# A nanobody against a PepSY domain-containing protein

Target, a PepSY domain-containing protein from Methylocystaceae (possibly a single domain of it): MARRADPSGGVDCLNGREARRAIAEKRAVTLAQALRTARDAWPGEVIDYRLCTYDGRVAYELTLLADDGRVGRVRVSASDGALLGVR

Starting nanobody (VHH): QVQLAESGGGLVQPGGSLRLSCSASGGIDNIKLMGWYRQAPGKQRELVASILSLGRIKTNYADSVKGRFTISRDNVEKRVYLEMNNLKPEDTAVYYCNAYYDVDEYWGQGTQVTVSS

Here is the predicted structure of the unmutated complex.
């Protein structure tokens, strides 16, 4: 599905094939690196992830499930693995 | 996009039972986490039960419903159920189906459950 312009800025998400290619071509840190950052910030089991571009910068979006059923969503920089946010 | 539709709510006496159902539709093929939240008037939405299907099945329940409610999932369909037994007045709330697909959160419109004499 084609992305259209958004008043708050551009977000473009990679599908699974695109994400794997970006990692293989070293345009993104590995999932393992992103998981380490995410779990340090929000302890839980990672149940899904996606690579998206936010204003020209690529980041991982990860969903984590805690042992008690709480769900956390973590954003990690794809360029260097730094934590960008938790919600 | 994912659409969630709840059914099965209604009015029941204390001690009674209800079964909630939620179906997911859209161009989707592998929802890993589905569940139920509830919200009573003036209270925050709270987790009731969730079921993770990711290489294994993991369920979570709010303490207030353990032993009385059971979450289950159709193994080939995108449908989740909440069997509610021994219902109490404090279970009165709007019950919302919830799912996480990809990294996005989805909610149903809610179904009212009322436990009253």

The site lies mainly on the target's strands. Target Ile47, Leu65 and Val71 form a nonpolar patch among the acidic Glu45, Asp48, Glu61 and Asp67 and the basic Arg50 and Arg73. The binder's CDR1 and CDR2 meet the Ile47 side, CDR3 reaches the arginines, and the framework rests near target Gly69.

Every structure and binding outcome here is computed, and none is measured. Numbering is sequential along each chain and follows no antibody scheme. All changes are in the binder, and each variant is built on and compared with the current lead, initially the starting design.

## The charged rim

Lys32Ala + Tyr100Val + Asp104Trp alters both CDR1 and CDR3. Lys32 forms a salt bridge with target Asp48, Tyr100 rests on target Val71, and Asp104 pairs with target Arg50. Predicted affinity decreases sharply, and the model finds no reliable placement for the binder. Losing charge pairs along with an aromatic contact is a plausible cause, though the effects cannot be separated.

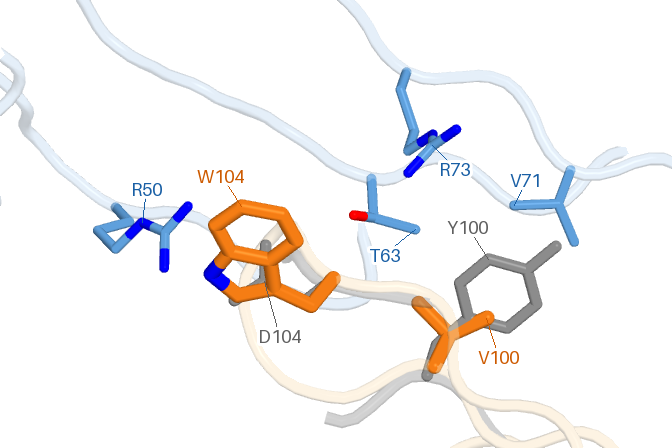
Asp104Trp and Tyr100Val are overlaid on the earlier pose, with old side chains gray, new ones orange, and target Arg50, Thr63, Val71 and Arg73 blue. Here and below, any dashes link polar atoms that lie close in one sampled model; the description keeps to bonds found in a majority of the models.

In Leu33Phe + Tyr101Arg + Asp102Trp, the original Leu33 contacts target Ile47 and Leu65, while Tyr101 has no steady partner. Asp102 pairs with target Arg50 and makes a backbone hydrogen bond to the like-charged target Asp48. The calculation disfavors this variant. Phe33 keeps the same partners, Arg101 grazes target Asp48, and Trp102 lies against target Arg50, Glu61 and Leu62. The pose shifts, separating binder Leu52 from target Leu65 and binder Leu54 from target Ile47, so the added bulk may come at the expense of existing packing.

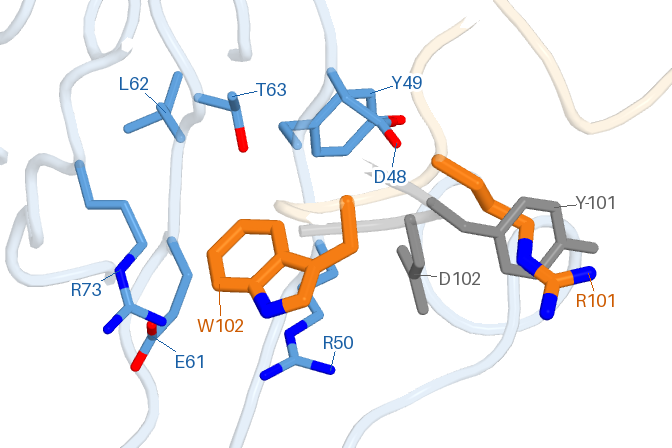
Asp102Trp and Tyr101Arg appear with target Asp48, Arg50, Glu61, Leu62 and Thr63.

Lys32Arg + Lys58Asn + Asp104Tyr replaces the salt-bridging Lys32 and Asp104, along with Lys58, which hydrogen-bonds to the backbone of target Asp67. The result is a large decrease in predicted affinity, with no dependable pose. Arginine preserves the charge at position 32, while positions 58 and 104 lose theirs, which may weaken the match to the rim.

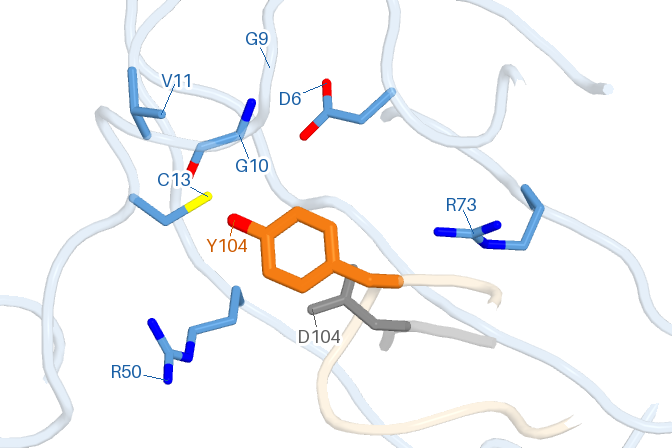
Asp104Tyr is shown with target Val11, Cys13, Arg50 and Arg73.

Arg56His changes a CDR2 residue that forms a salt bridge with target Glu45. Predicted affinity increases, and this variant becomes the current lead. His56 hydrogen-bonds to the same glutamate, and binder Lys32 gains a hydrogen bond to the backbone of target Ile47. The shorter side chain may let the loops settle more closely while still giving the acid a polar partner.

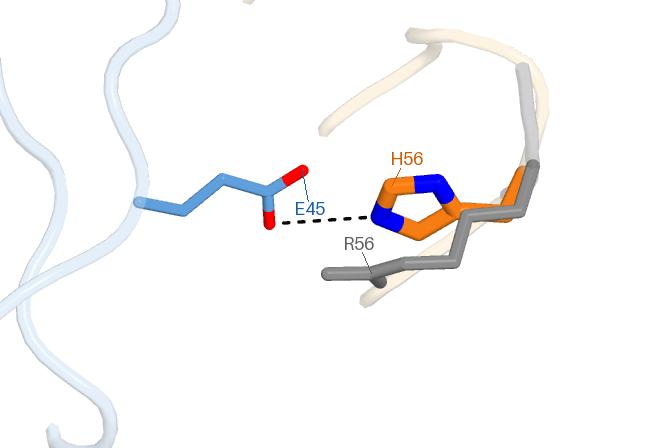
Arg56His is shown beside target Glu45.

## The nonpolar patch and its borders

Leu52Thr + Lys58Arg + Asp104Glu spans CDR2 and CDR3. In the current lead, Leu52 covers target Ile47 and Leu65, Lys58 forms a salt bridge with target Asp67, and Asp104 pairs with target Arg50. Predicted affinity is essentially unchanged, so the lead stays. Thr52 only brushes the patch, while Glu104 keeps its salt bridge. Arg58 pairs with target Glu45, lies along Leu65 and bonds to the target backbone at Ala66 and Asp67. Gains at position 58 may offset lost packing at 52.

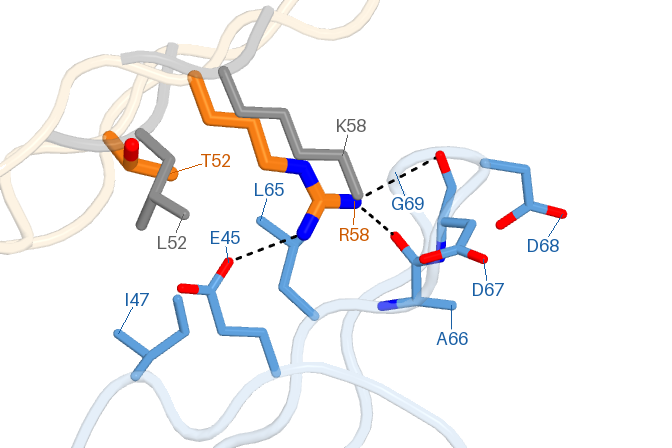
Lys58Arg and Leu52Thr appear with target Glu45, Ile47, Leu65, Ala66 and Asp67.

Leu33Phe + Lys58Arg + Tyr100Thr replaces the leucine on target Ile47 and Leu65, the lysine at target Asp67 and the tyrosine on target Val71. This variant is strongly disfavored by the calculation, and its binding mode is uncertain. Since Arg58 is tolerated in the preceding variant, suspicion falls on reshaping both ends of the nonpolar contact.

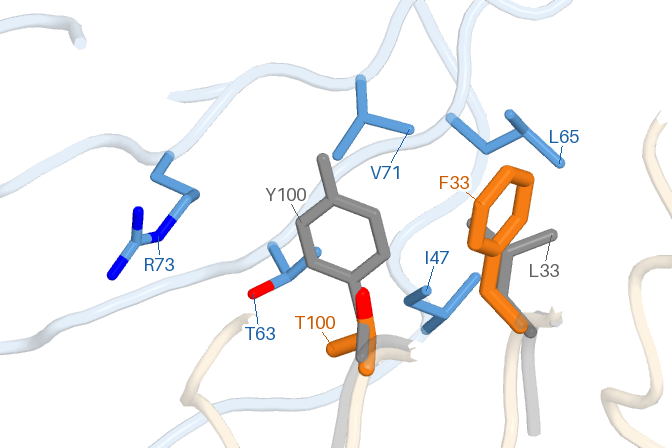
Leu33Phe and Tyr100Thr are laid onto the earlier pose beside target Ile47, Leu65 and Val71.

Glu105Ser removes the CDR3 acid that pairs with target Arg73. Predicted affinity decreases. Serine scarcely reaches that arginine, binder Asp104 loses its salt bridge to target Arg50, and binder Val103 loses contact with target Asp48. A small polar residue here seems to hold the neighboring loop less well.

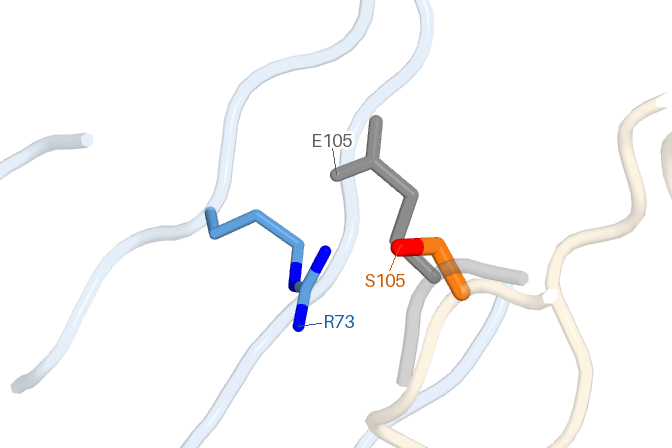
Glu105Ser is shown with target Arg73.

Leu33Ile + Lys58Tyr + Asp102Asn touches all three CDRs, at residues that respectively meet the target's Ile47 and Leu65, its Asp67, and its Asp48 and Arg50. Predicted affinity decreases steeply, and no trustworthy complex emerges. Branching next to the backbone at position 33 and the loss of charge at 58 and 102 could each contribute.

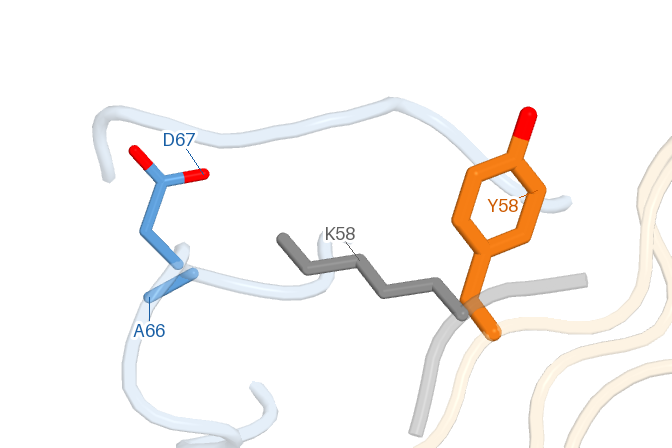
Lys58Tyr is overlaid on the earlier pose near target Ala66 and Asp67.

## The strand from target Glu45 to Arg50

Val103Ile adds a carbon to a side chain nestled among target Asp48, Tyr49, Arg50 and Glu61. The calculation shows no clear preference, and valine stays. Ile103 retains these contacts apart from Asp48 and adds a backbone hydrogen bond to target Arg73, while binder Asp104 loses its salt bridge to target Arg50. The site appears to accept a slightly larger nonpolar group without net benefit.

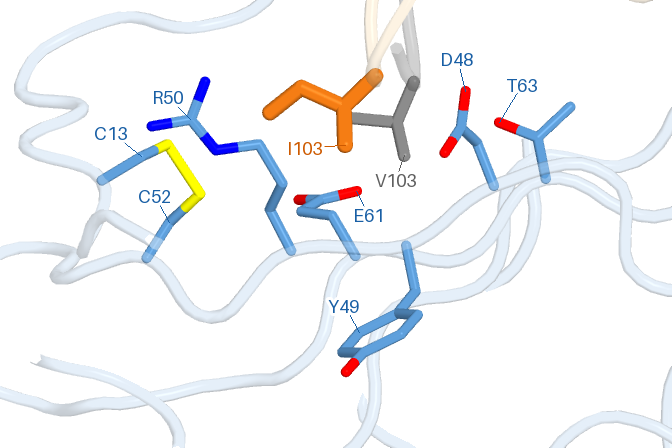
Val103Ile appears among target Asp48, Tyr49, Arg50 and Glu61.

In Leu54Met + Lys58Ser + Asp102Tyr, the outgoing Leu54 lies against target Glu45, while Lys58 and Asp102 pair with target Asp67 and Arg50. The variant is disfavored by the calculation. Met54 reaches both Glu45 and Ile47 on the target, and Tyr102 leans on target Asp48 and Arg50, but Ser58 has no stable contact. The added packing apparently fails to repay the lost charge pairs.

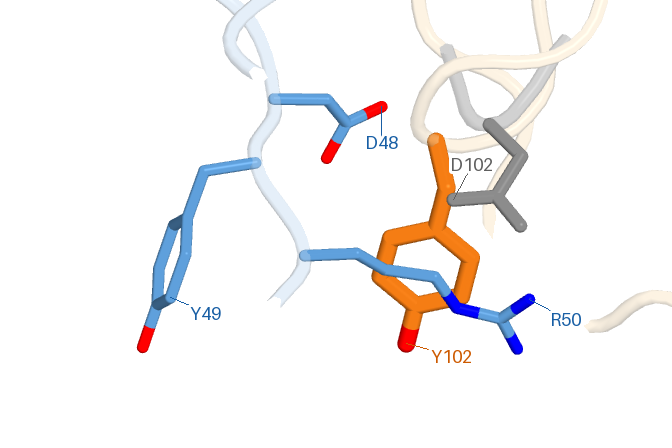
Asp102Tyr is shown with target Asp48, Tyr49 and Arg50.

Lys32Met + Leu54Tyr + Tyr100Ile replaces the lysine that engages target Asp48 and the Ile47 backbone, the leucine beside target Glu45 and the tyrosine on target Val71. A large decrease in predicted affinity follows, and the pose is unresolved. Methionine has roughly lysine's length but cannot supply its charge or donate its hydrogen bond, which is one possible cause among the three changes.

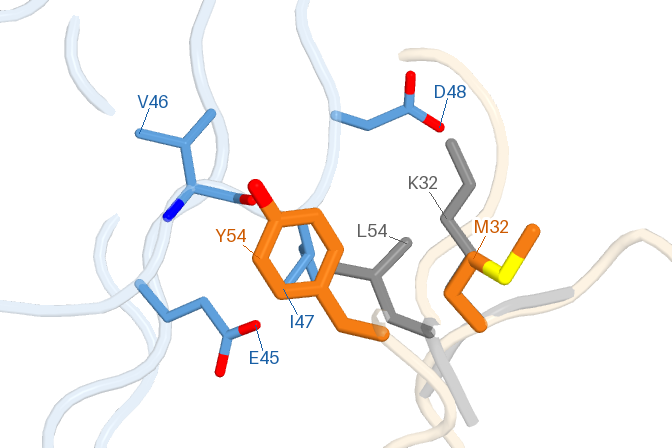
Leu54Tyr and Lys32Met are placed on the earlier pose with target Glu45, Val46, Ile47 and Asp48.

Leu33Val shortens the CDR1 side chain that spans target Ile47 and Leu65. Predicted affinity decreases sharply. Val33 still meets target Ile47 but no longer reaches Leu65. Binder Asn60 also loses a hydrogen bond to the backbone of target Gly69, and binder Val103 loses contact with target Asp48. Leucine's reach across the patch probably helps seat the wider interface.

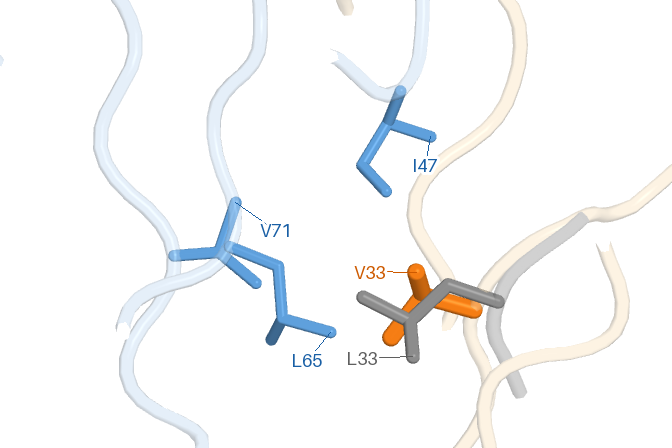
Leu33Val is shown with target Ile47, Leu65 and Val71.

His56Arg + Asp102Gly + Val103Ile changes the histidine bonded to target Glu45, the aspartate paired with target Arg50, and the valine lying on target residues 48 to 50 and Glu61. Predicted affinity holds about level, and the lead is retained. Arg56 restores its salt bridge, Gly102 keeps the backbone bond to target Asp48, and Ile103 extends to target Cys13 and Cys52. Binder Lys32 loses its bond to the target backbone, and binder Asp104 its salt bridge. The Asp102 side chain looks dispensable here, although the changes may compensate for one another.

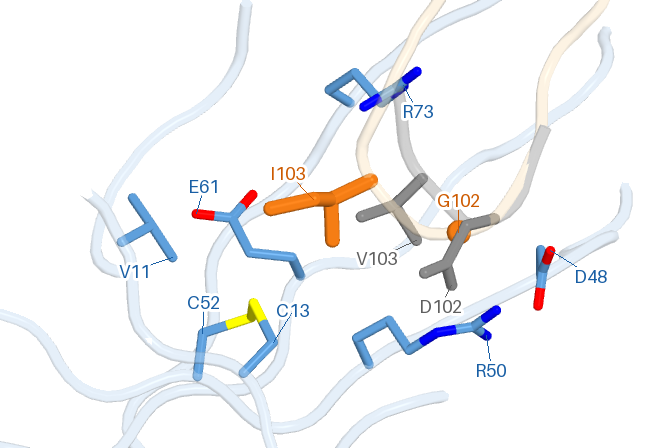
Val103Ile and Asp102Gly appear with target Cys13, Asp48, Arg50, Cys52 and Glu61.

## Around target Leu65, Val71 and Arg73

Leu33Ile + Leu52Ile + Leu54Tyr replaces the two leucines covering target Ile47 and Leu65 and the one next to target Glu45. The calculation strongly disfavors the variant and cannot place it reliably. Isoleucine is as nonpolar as leucine but, like valine, branches next to the backbone. Poor shape matching is therefore plausible, though the bulk of Tyr54 may also matter.

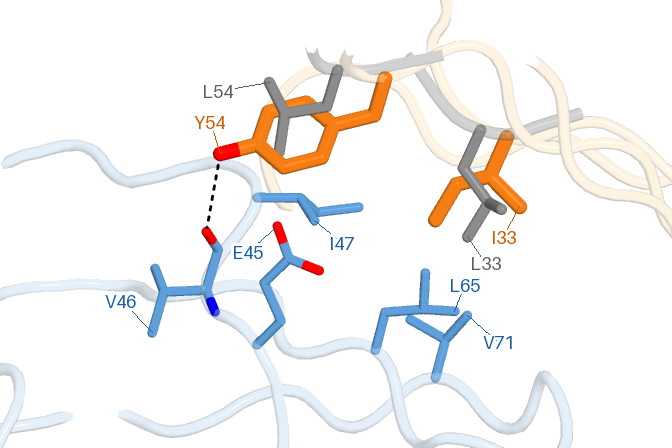
Leu33Ile and Leu54Tyr are shown with target Glu45, Ile47, Leu65 and Val71.

Tyr100Leu exchanges the aromatic ring resting on target Val71 for a smaller aliphatic group. Predicted affinity decreases. Leu100 still touches the same valine, so the contacts do not explain the difference.

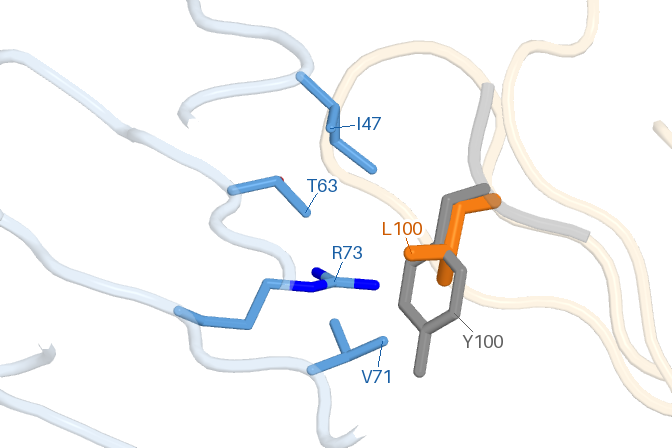
Tyr100Leu appears with target Ile47, Thr63, Val71 and Arg73.

Lys58Arg + Asp102Arg + Glu105Pro changes the salt-bridge partners of target Asp67, Arg50 and Arg73, respectively. The calculation favors this variant, which becomes the current lead. Arg58 bridges target Glu45 and Asp67, lies on Leu65 and hydrogen-bonds to the Ala66 backbone. Arg102 makes only glancing contact with target Asp48, and Pro105 rests against target Arg73, which now pairs with binder Asp104. Target Thr63 gains packing from binder Tyr100 and a backbone hydrogen bond from binder Val103.

Arginine's broad charged head may suit the acids around position 58. Removing Asp102 may relieve repulsion from target Asp48, and proline may steady CDR3 in a way serine does not. None of these changes is tested alone, so the credit belongs to the combination.

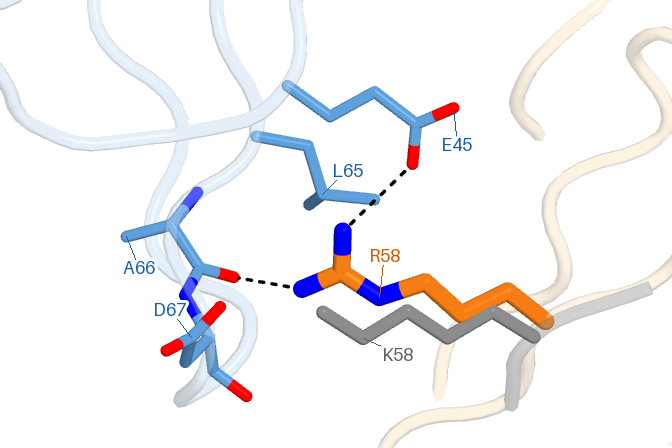
Lys58Arg is shown with target Glu45, Leu65, Ala66 and Asp67.

Arg58Tyr puts an aromatic ring in place of the arginine that contacts target Glu45, Leu65, Ala66 and Asp67. Predicted affinity decreases greatly, leaving no credible pose to inspect. A neutral, rigid ring cannot form salt bridges and probably fits poorly between the acids.

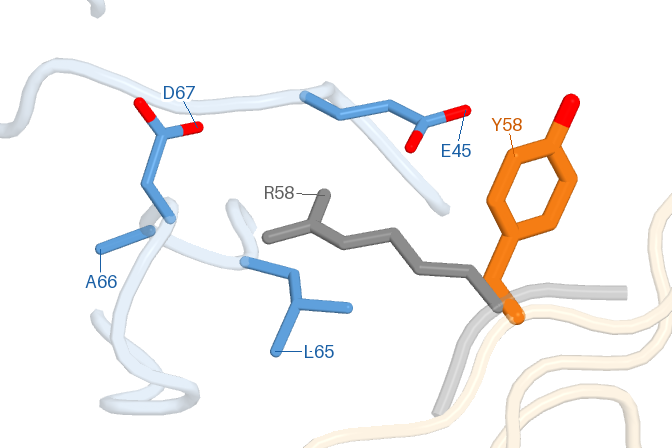
Arg58Tyr is overlaid on the earlier pose with target Glu45, Leu65, Ala66 and Asp67.

Val103Glu introduces a charge where valine contacts target Asp48, Tyr49, Arg50 and Glu61 and bonds through its backbone to target Thr63. The variant is heavily disfavored by the calculation, and its placement is uncertain. Despite the nearby arginine, a carboxylate here would probably be partly buried and repelled by the target's acids.

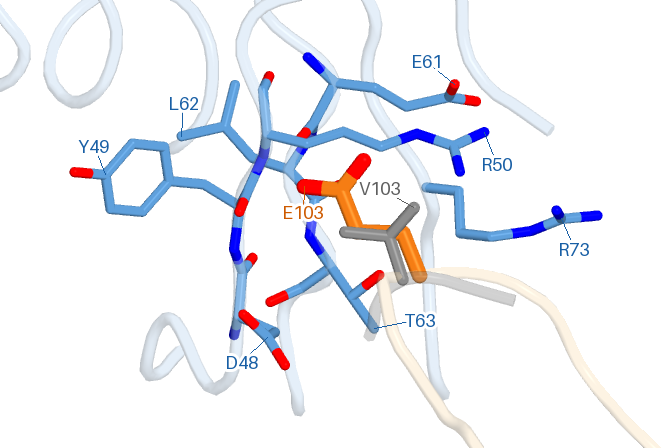
Val103Glu is laid onto the earlier pose among target Asp48, Tyr49, Arg50, Glu61 and Thr63.

## The whole interface

The best design overall carries Arg56His + Lys58Arg + Asp102Arg + Glu105Pro. Its predicted affinity is far higher than that of the starting design, and its interface is modelled with confidence.

Final nanobody: QVQLAESGGGLVQPGGSLRLSCSASGGIDNIKLMGWYRQAPGKQRELVASILSLGHIRTNYADSVKGRFTISRDNVEKRVYLEMNNLKPEDTAVYYCNAYYRVDPYWGQGTQVTVSS

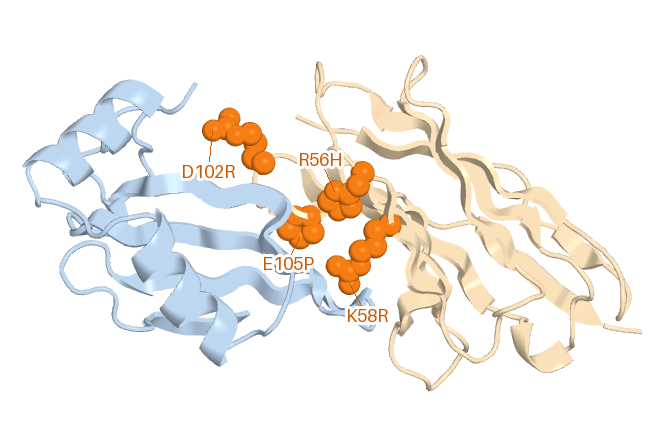
The final complex is shown with the target pale blue, the binder pale orange and the side chains that differ from the start as orange spheres.

The predictions favor a binder that covers target Ile47 and Leu65 with well-fitted nonpolar side chains. Binder Leu33 is the clearest case, supported by Leu52 and Leu54. Tyrosine is preferred to leucine at position 100, over target Val71, and position 103 suits valine or isoleucine.

Around this core, the predictions favor positive or hydrogen-bonding groups facing the target's acids: Lys32 at target Asp48, His56 at target Glu45, and Arg58 between target Glu45 and Asp67. An acid at binder position 104 serves target Arg50 and Arg73, though the evidence for positions 32 and 104 comes only from contacts and combined changes. The acids at 102 and 105 can give way to arginine and proline, at least alongside Arg58.

The calculation argues against shortening Leu33 and against tyrosine at 58, glutamate at 103 or serine at 105. Combinations that place large aromatic residues at 33, 54, 102 or 104 are also consistently disfavored.